# A helical binder for a Sporichthya hemerythrin domain protein

The binder covers a surface of the Sporichthya hemerythrin domain-containing protein where the N-terminal loop meets the helices. Leucine, valine and methionine form a nonpolar patch there, bordered by acidic residues and arginines.

Target sequence: MNSARQPADDLVDITDLILTEHDAFRRGFAALDKVLGPDVEPSQHARRLSEVWLPLAAHLERHAAAEEEVVFPALLRFGNNAEHETLDAVGDHNDIRDAVREAAQHPAGSPDWWKAVDRARAENSHHMTEEEDEALPDLRRHTTREQRLEIGLAFLSAMARLRDRPPTGNTDPREFLARHRQRGSAEPLRRS

Starting binder: SEPKKEAAEFLKEIEKLFKSKGASSAELYEILLAIAEKIEDKYPDDAKKILRSVFKLIIKLLR

Computed backbone of the complex, before any changes:
């Protein structure tokens, strides 16, 4: 009996990669709440907030795009009755993108900026909880370890390709589903 | 070849992290992502194949 799960395998399993991403988002929003200490001059508030928020916002967008490219198609291929969950998840991503875009319309630290940032936090927290409670267990239950390692590899590759790319726009959830139903994610179903 | 040399350099970075002790999952993830980014930048047409080979080596090293 010498088959033991190795830490490196956990690092590339898609379900563990997503949980690591979720932890990073939770820590990122917590750091944002703490960036303005009592010694920070008011003239520095917008800069300090932007230094934390802009990478976090870009990460939210990059993560959503990579999940749509890799994770949701895998869920649709392997998961049980995943079509409804995928429609909801794409909708959640659009809500997060909308909040990120709204924050960009306001000076960092202003009340309207905080309202948009707090909406992004709430929408992302809701989305993460649904994945942790439903989609990730469903994917884990209906895939082999080797399949999850391949999905994880694809996710890391997508994240790498999406570095420094412009934010993607909202995707119609029904159009997303039609593109990816039962034919695989590599073949487009629609033309724009 | 350059992809094999790049893989060996990345394995040195992973080994350094394990020697530092206490590296978190987040720190190791950041290194894996940085490896993927470098490979995508240098070898975009072969990145998935190269990453698969690199990950196989990392798994063997850590066992």
């Amino acid at each position: 009996m010498n088959s033991a799960r190795q830490p490196a395998d956990d690092l590339v399993d898609i379900t563990d990669l997503i949980l690591t991403e979720h932890d990073a988002f939770r820590r990122g929003f917590a750091a944002l709440d703490k960036v303005l200490g009592p010694d920070v001059e008011p003239s520095q508030h917008a800069r300090r907030l932007s230094e934390v928020w802009l990478p976090l916002a870009a990460h939210l967008e990059r993560h959503a795009a990579a999940e749509e490219e890799v994770v949701f198609p895998a869920l649709l291929r392997f998961g049980n009755n995943a079509e409804h969950e995928t429609l909801d998840a794409v909708g959640d991503h659009n809500d997060i993108r909308d909040a990120v875009r709204e924050a960009a319309q306001h000076p960092a630290g202003s009340p309207d900026w905080w309202k948009a940032v707090d909406r992004a936090r709430a929408e992302n927290s809701h989305h993460m909880t649904e994945e942790e409670d439903e989609a990730l267990p469903d994917l884990r239950r209906h895939t082999t370890r080797e399949q999850r390692l391949e999905i994880g590899l694809a996710f890391l590759s997508a994240m790498a390709r999406l570095r420094d790319r412009p934010p993607t726009g909202n995707t119609d959830p029904r159009e997303f589903l039609a593109r990816h139903r039962q034919r695989g994610s590599a073949e487009p179903l629609r033309r724009s | 070849s350059e992809p094999k040399k790049e893989a060996a350099e990345f394995l040195k970075e992973i080994e350094k992290l394990f020697k530092s002790k206490g590296a978190s999952s987040a720190e190791l993830y950041e290194i894996l992502l940085a490896i993927a980014e470098k490979i995508e930048d240098k070898y975009p047409d072969d990145a998935k194949k190269i990453l698969r080979s690199v990950f196989k080596l990392i798994i063997k090293l850590l066992r």

The binder's second and third helices cover target Leu11, Val12, Leu153 and Leu156, with salt bridges around the edge. Each mutant is compared with its parent, the best design so far. All structures and outcomes here come from computation, without experimental testing.

## 1. L32I/A36I

L32I/A36I gives a large predicted loss. In the parent's second helix, Leu32 rests against target Leu11, while Ala36 just reaches target Leu156 and Ala160. The mutant cannot be placed reliably on the target. Two β-branched side chains may crowd this face, though their effects cannot be separated.

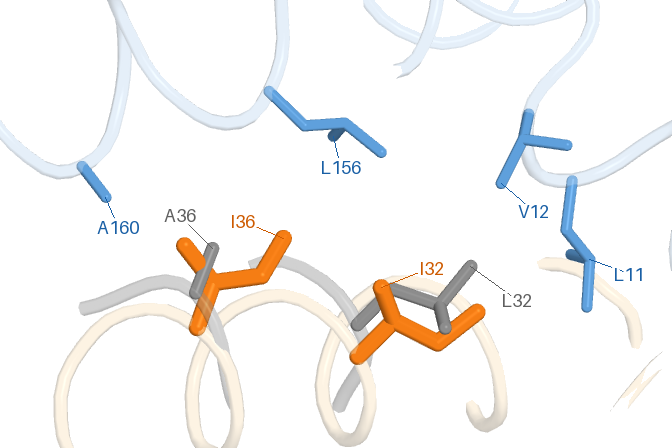
L32I and A36I near target Leu11, Val12, Leu156 and Ala160, with old side chains gray, new ones orange and target residues blue. These views use one predicted model apiece and draw its polar contacts as dashes; the text follows the consensus of the predictions, so the two can differ.

## 2. E40Q/F55V

E40Q/F55V comes out ahead in the prediction and becomes the parent. On helix 2, Gln40 keeps contact with target Ala160 and Arg161 but loses glutamate's hydrogen bond to Ser157. On helix 3, Val55 retains target Val12 and Leu153 while giving up Leu156. Binder Lys48 now meets target Ser157, and binder Ile58 meets target Leu11, so removing the bulky ring may let helix 3 settle better. Neither swap can be credited alone.

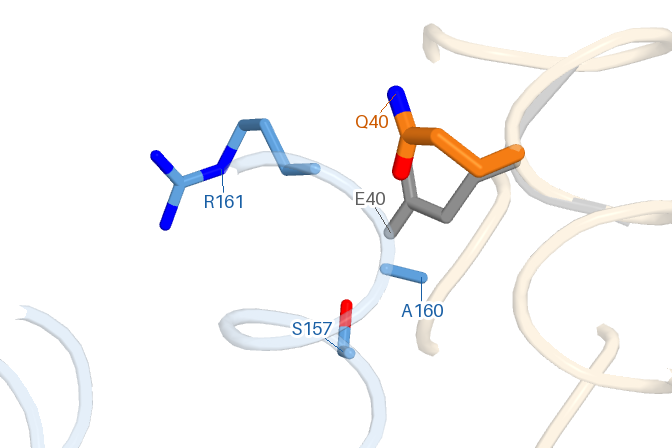
E40Q beside target Ser157, Ala160 and Arg161.

## 3. Y29R/V55A

Predicted affinity decreases sharply with Y29R/V55A. On helix 2, Tyr29 lies against target Leu17, Thr20, Glu21 and Leu156 and hydrogen-bonds to Glu21. Arginine loses Glu21 and Leu156, bonding instead to the target backbone at Asp10 and Leu11. Binder Ala55 keeps only target Leu153, and the binder shifts. Lost aromatic packing and thinner nonpolar coverage could both contribute.

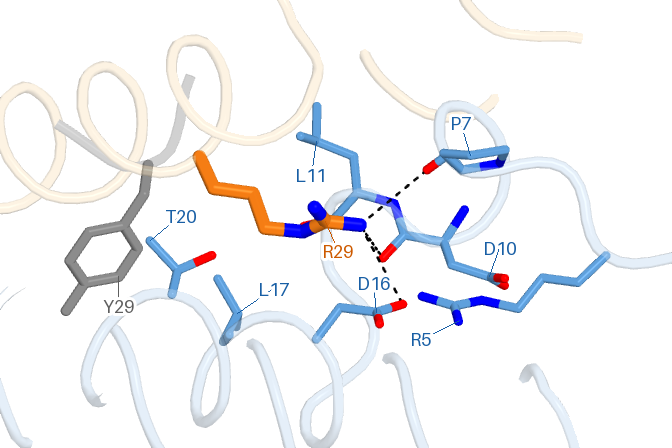
Y29R among target residues including Asp10, Leu11, Asp16, Leu17 and Thr20.

## 4. I14V/K48L

I14V/K48L is predicted to boost binding, and both swaps carry forward. Position 14, in helix 1, makes no consistent target contact before or after. In helix 3, Lys48 touches target Ala154 and Ser157, whereas Leu48 touches Leu153 and Ser157. Binder Lys56 also gains a salt bridge to target Glu150. Leucine plausibly suits the nonpolar patch better than lysine, although the pair leaves this unproven.

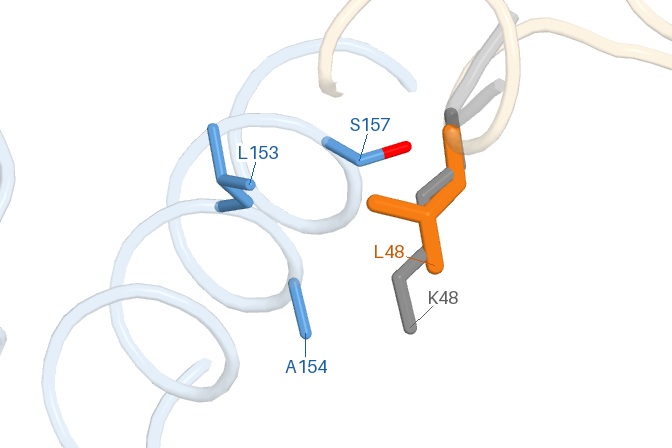
K48L next to target Leu153, Ala154 and Ser157.

## 5. L32V/R52I

L32V/R52I comes out behind in the prediction. Parent Leu32 nestles among target Leu11, Val12 and Leu156, while Arg52, on helix 3, lies along target Leu153 and pairs with Glu150. Neither replacement holds a contact, and the binder docks differently. The shorter side chain at 32, the missing charge at 52, or both may be responsible.

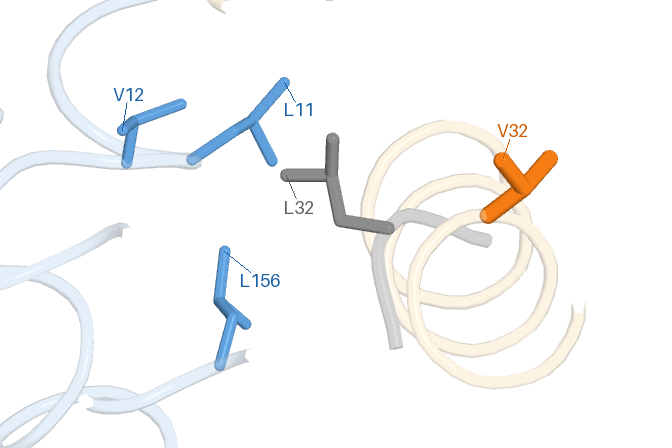
L32V with target Leu11, Val12 and Leu156.

## 6. L33Q/L51F

L33Q/L51F is predicted to diminish binding. Leu33, on helix 2, contacts target Met159, but glutamine only grazes Arg62. On helix 3, Phe51 keeps leucine's contacts with target Leu153 and Leu156 and loses Ser157. The binder shifts, and its Glu37 loses a salt bridge to target Arg62. A polar amide may be a poor partner for the methionine.

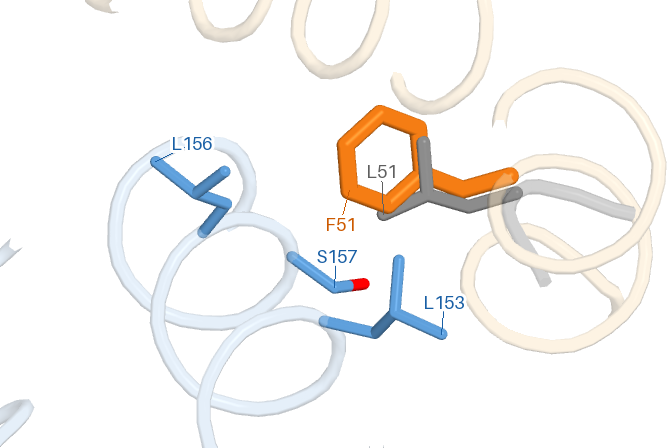
L51F beside target Leu153, Leu156 and Ser157.

## 7. A23L/S53V

Predicted affinity holds level with A23L/S53V, so the parent stays. Neither binder position, 23 in a loop or 53 in helix 3, engages the target with either side chain. Contacts come and go elsewhere, but the added nonpolar surface apparently finds no partner.

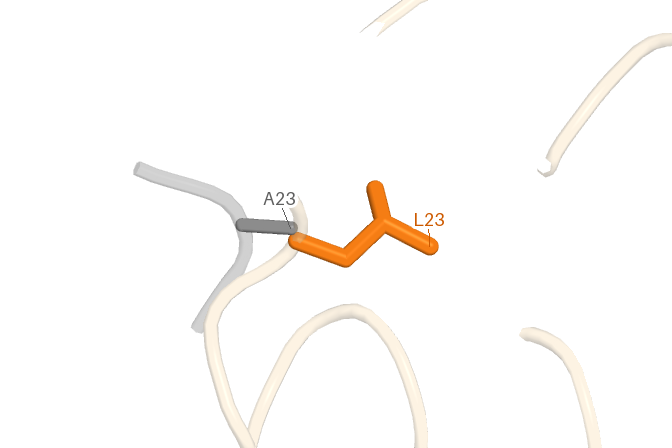
A23L, with no target residue near enough to draw.

## 8. A47S

A47S makes little predicted difference and is not kept. Alanine and serine both merely brush target Ser157 from helix 3, and the new hydroxyl finds no hydrogen bond across the interface.

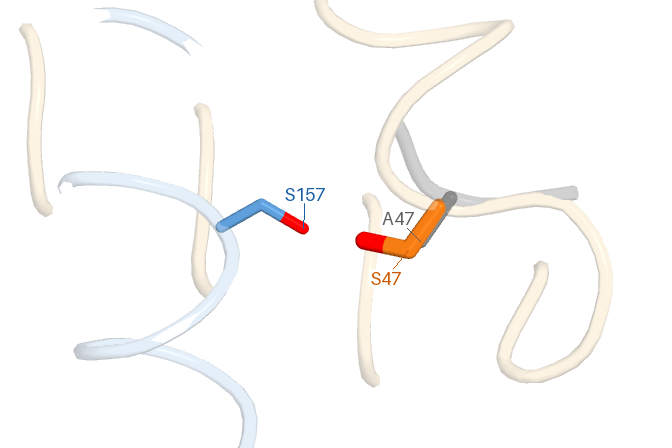
A47S near target Ser157.

## 9. L32V/L33D

A large predicted loss follows L32V/L33D. The parent's leucines cover target Leu11, Val12, Leu156 and Met159. Both replacements lose touch with the target, and the binder adopts another pose. Aspartate is probably costly beside a nonpolar surface. Every mutant lacking Leu32 so far has fallen behind, though always with a second swap.

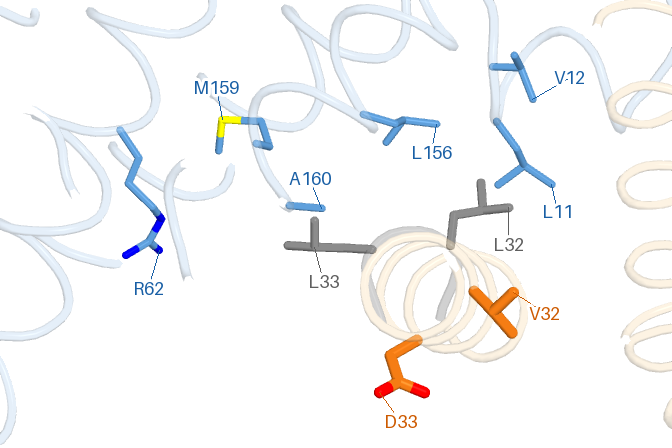
L32V and L33D with target Leu11, Val12, Arg62, Leu156, Met159 and Ala160.

## 10. K21Y/L51F

K21Y/L51F roughly ties with the parent in the prediction and is set aside. Binder loop position 21 stays off the interface, while Phe51 again keeps target Leu153 and Leu156 without Ser157. The ring seems tolerated, which points to L33Q as the likelier cause of the loss in mutant 6.

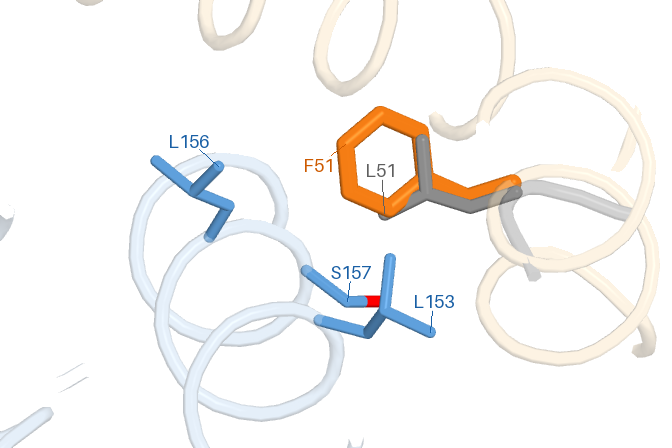
L51F against target Leu153, Leu156 and Ser157.

## 11. K56L

K56L leaves predicted affinity essentially unchanged, and lysine stays. The swap trades helix 3 salt bridges to target Glu146 and Glu150 for a glancing contact with Leu149. Those bridges may be worth little overall, as is common where water competes for the charges.

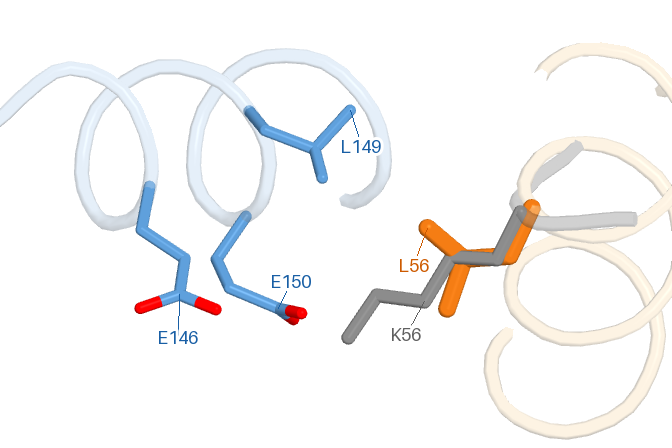
K56L near target Glu146, Leu149 and Glu150.

## 12. S25W/A36Y

S25W/A36Y comes out far behind in the prediction. In the parent's second helix, Ser25 skims target Ser3, Gln6 and Thr20, and Ala36 sits against target Leu156. The mutant has no dependable docked arrangement. Large rings probably lack room at one or both sites, in keeping with mutant 1, which also enlarges Ala36.

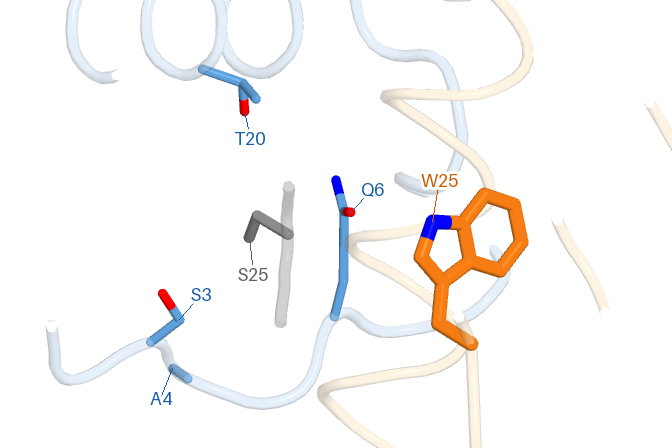
S25W, overlaid on the parent's pose, near target Ser3, Ala4, Gln6 and Thr20.

## 13. R63Q

R63Q is about neutral in the prediction and is not retained. The binder's terminal arginine forms a salt bridge with target Asp9, whereas glutamine only lightly meets Ala8 and Asp9. A charge pair at a potentially mobile chain end may contribute little.

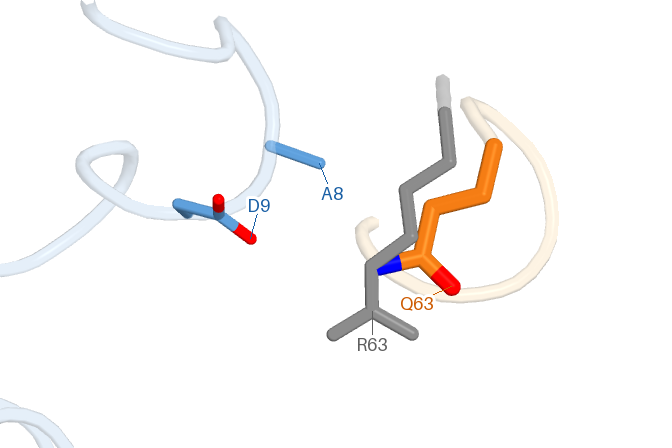
R63Q beside target Ala8 and Asp9.

## 14. K21P

K21P brings neither a clear predicted gain nor a loss, so the parent stands. Neither residue has a lasting target contact, and the binder loop appears to accept proline's restricted backbone.

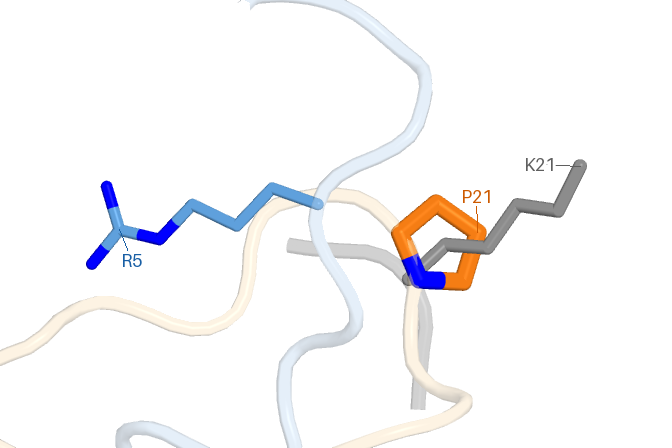
K21P with target Arg5.

## 15. D41W

With D41W, predicted binding stays about the same, and the swap is dropped. Asp41, on helix 2, pairs with target Arg163, while tryptophan makes no persistent contact. Binder Glu37 also pairs with that arginine, which may make Asp41 dispensable.

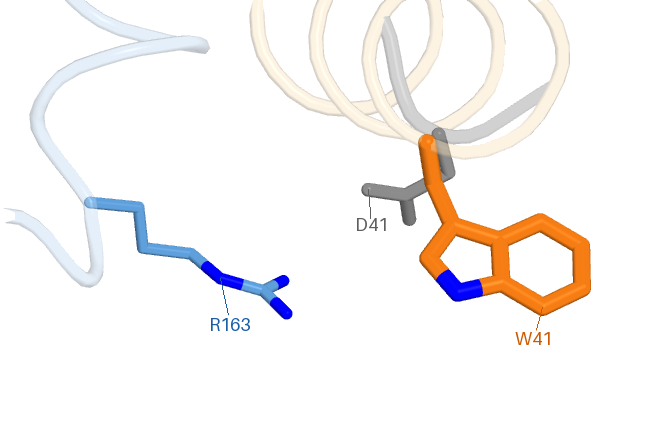
D41W near target Arg163.

## 16. E6L

Predicted affinity increases with E6L, and the swap is kept. Neither side chain at this helix 1 position engages the target. Elsewhere, binder Ser25 gains a hydrogen bond to target Thr20, binder Leu28 and Leu48 reach target Leu11 and Ala154 respectively, and binder Val55 loses target Val12. Leucine might stabilize the binder's fold, but no direct contact explains the gain.

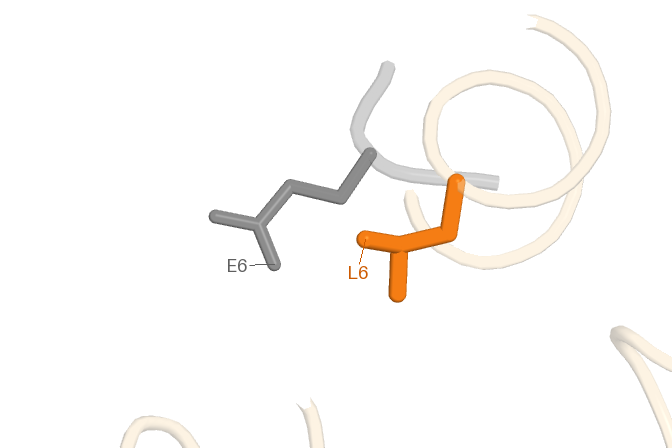
E6L, with no target residue close enough to show.

## The resulting design

Mutant 16 is the best overall. It carries E6L/I14V/E40Q/K48L/F55V and shows a large predicted gain over the start, with a confidently modelled interface.

Final binder: SEPKKLAAEFLKEVEKLFKSKGASSAELYEILLAIAEKIQDKYPDDALKILRSVVKLIIKLLR

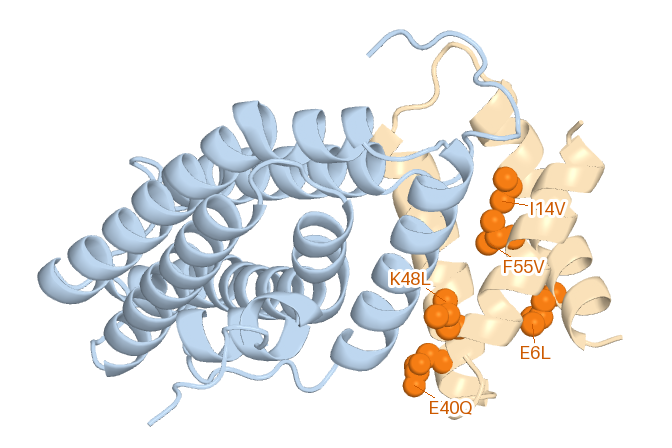
The final complex, with the target pale blue, the binder pale orange and side chains that differ from the start as orange spheres.

## What this target wants

The predictions favor nonpolar coverage of target Leu11, Val12, Leu153 and Leu156. Binder Leu32 and Leu33 supply it from helix 2, and Leu48, Leu51 and Val55 from helix 3, with phenylalanine apparently tolerated at 51. Binder Val14, Phe18 and Ile59 help cover the target's N-terminal loop, while binder Tyr29 combines aromatic packing with a hydrogen bond to target Glu21.

At the rim, the best design pairs Glu37 with target Arg62 and Arg163, and Arg52 with target Glu150, though neither is tested alone. Binder charges at 41, 56 and 63 are individually replaceable with little predicted effect. Away from the interface, leucine is favored over glutamate at binder position 6.

On evidence from paired swaps, the predictions favor keeping binder positions 25 and 36 small, and avoiding arginine at 29, β-branched residues at 32, and polar or charged residues at 33.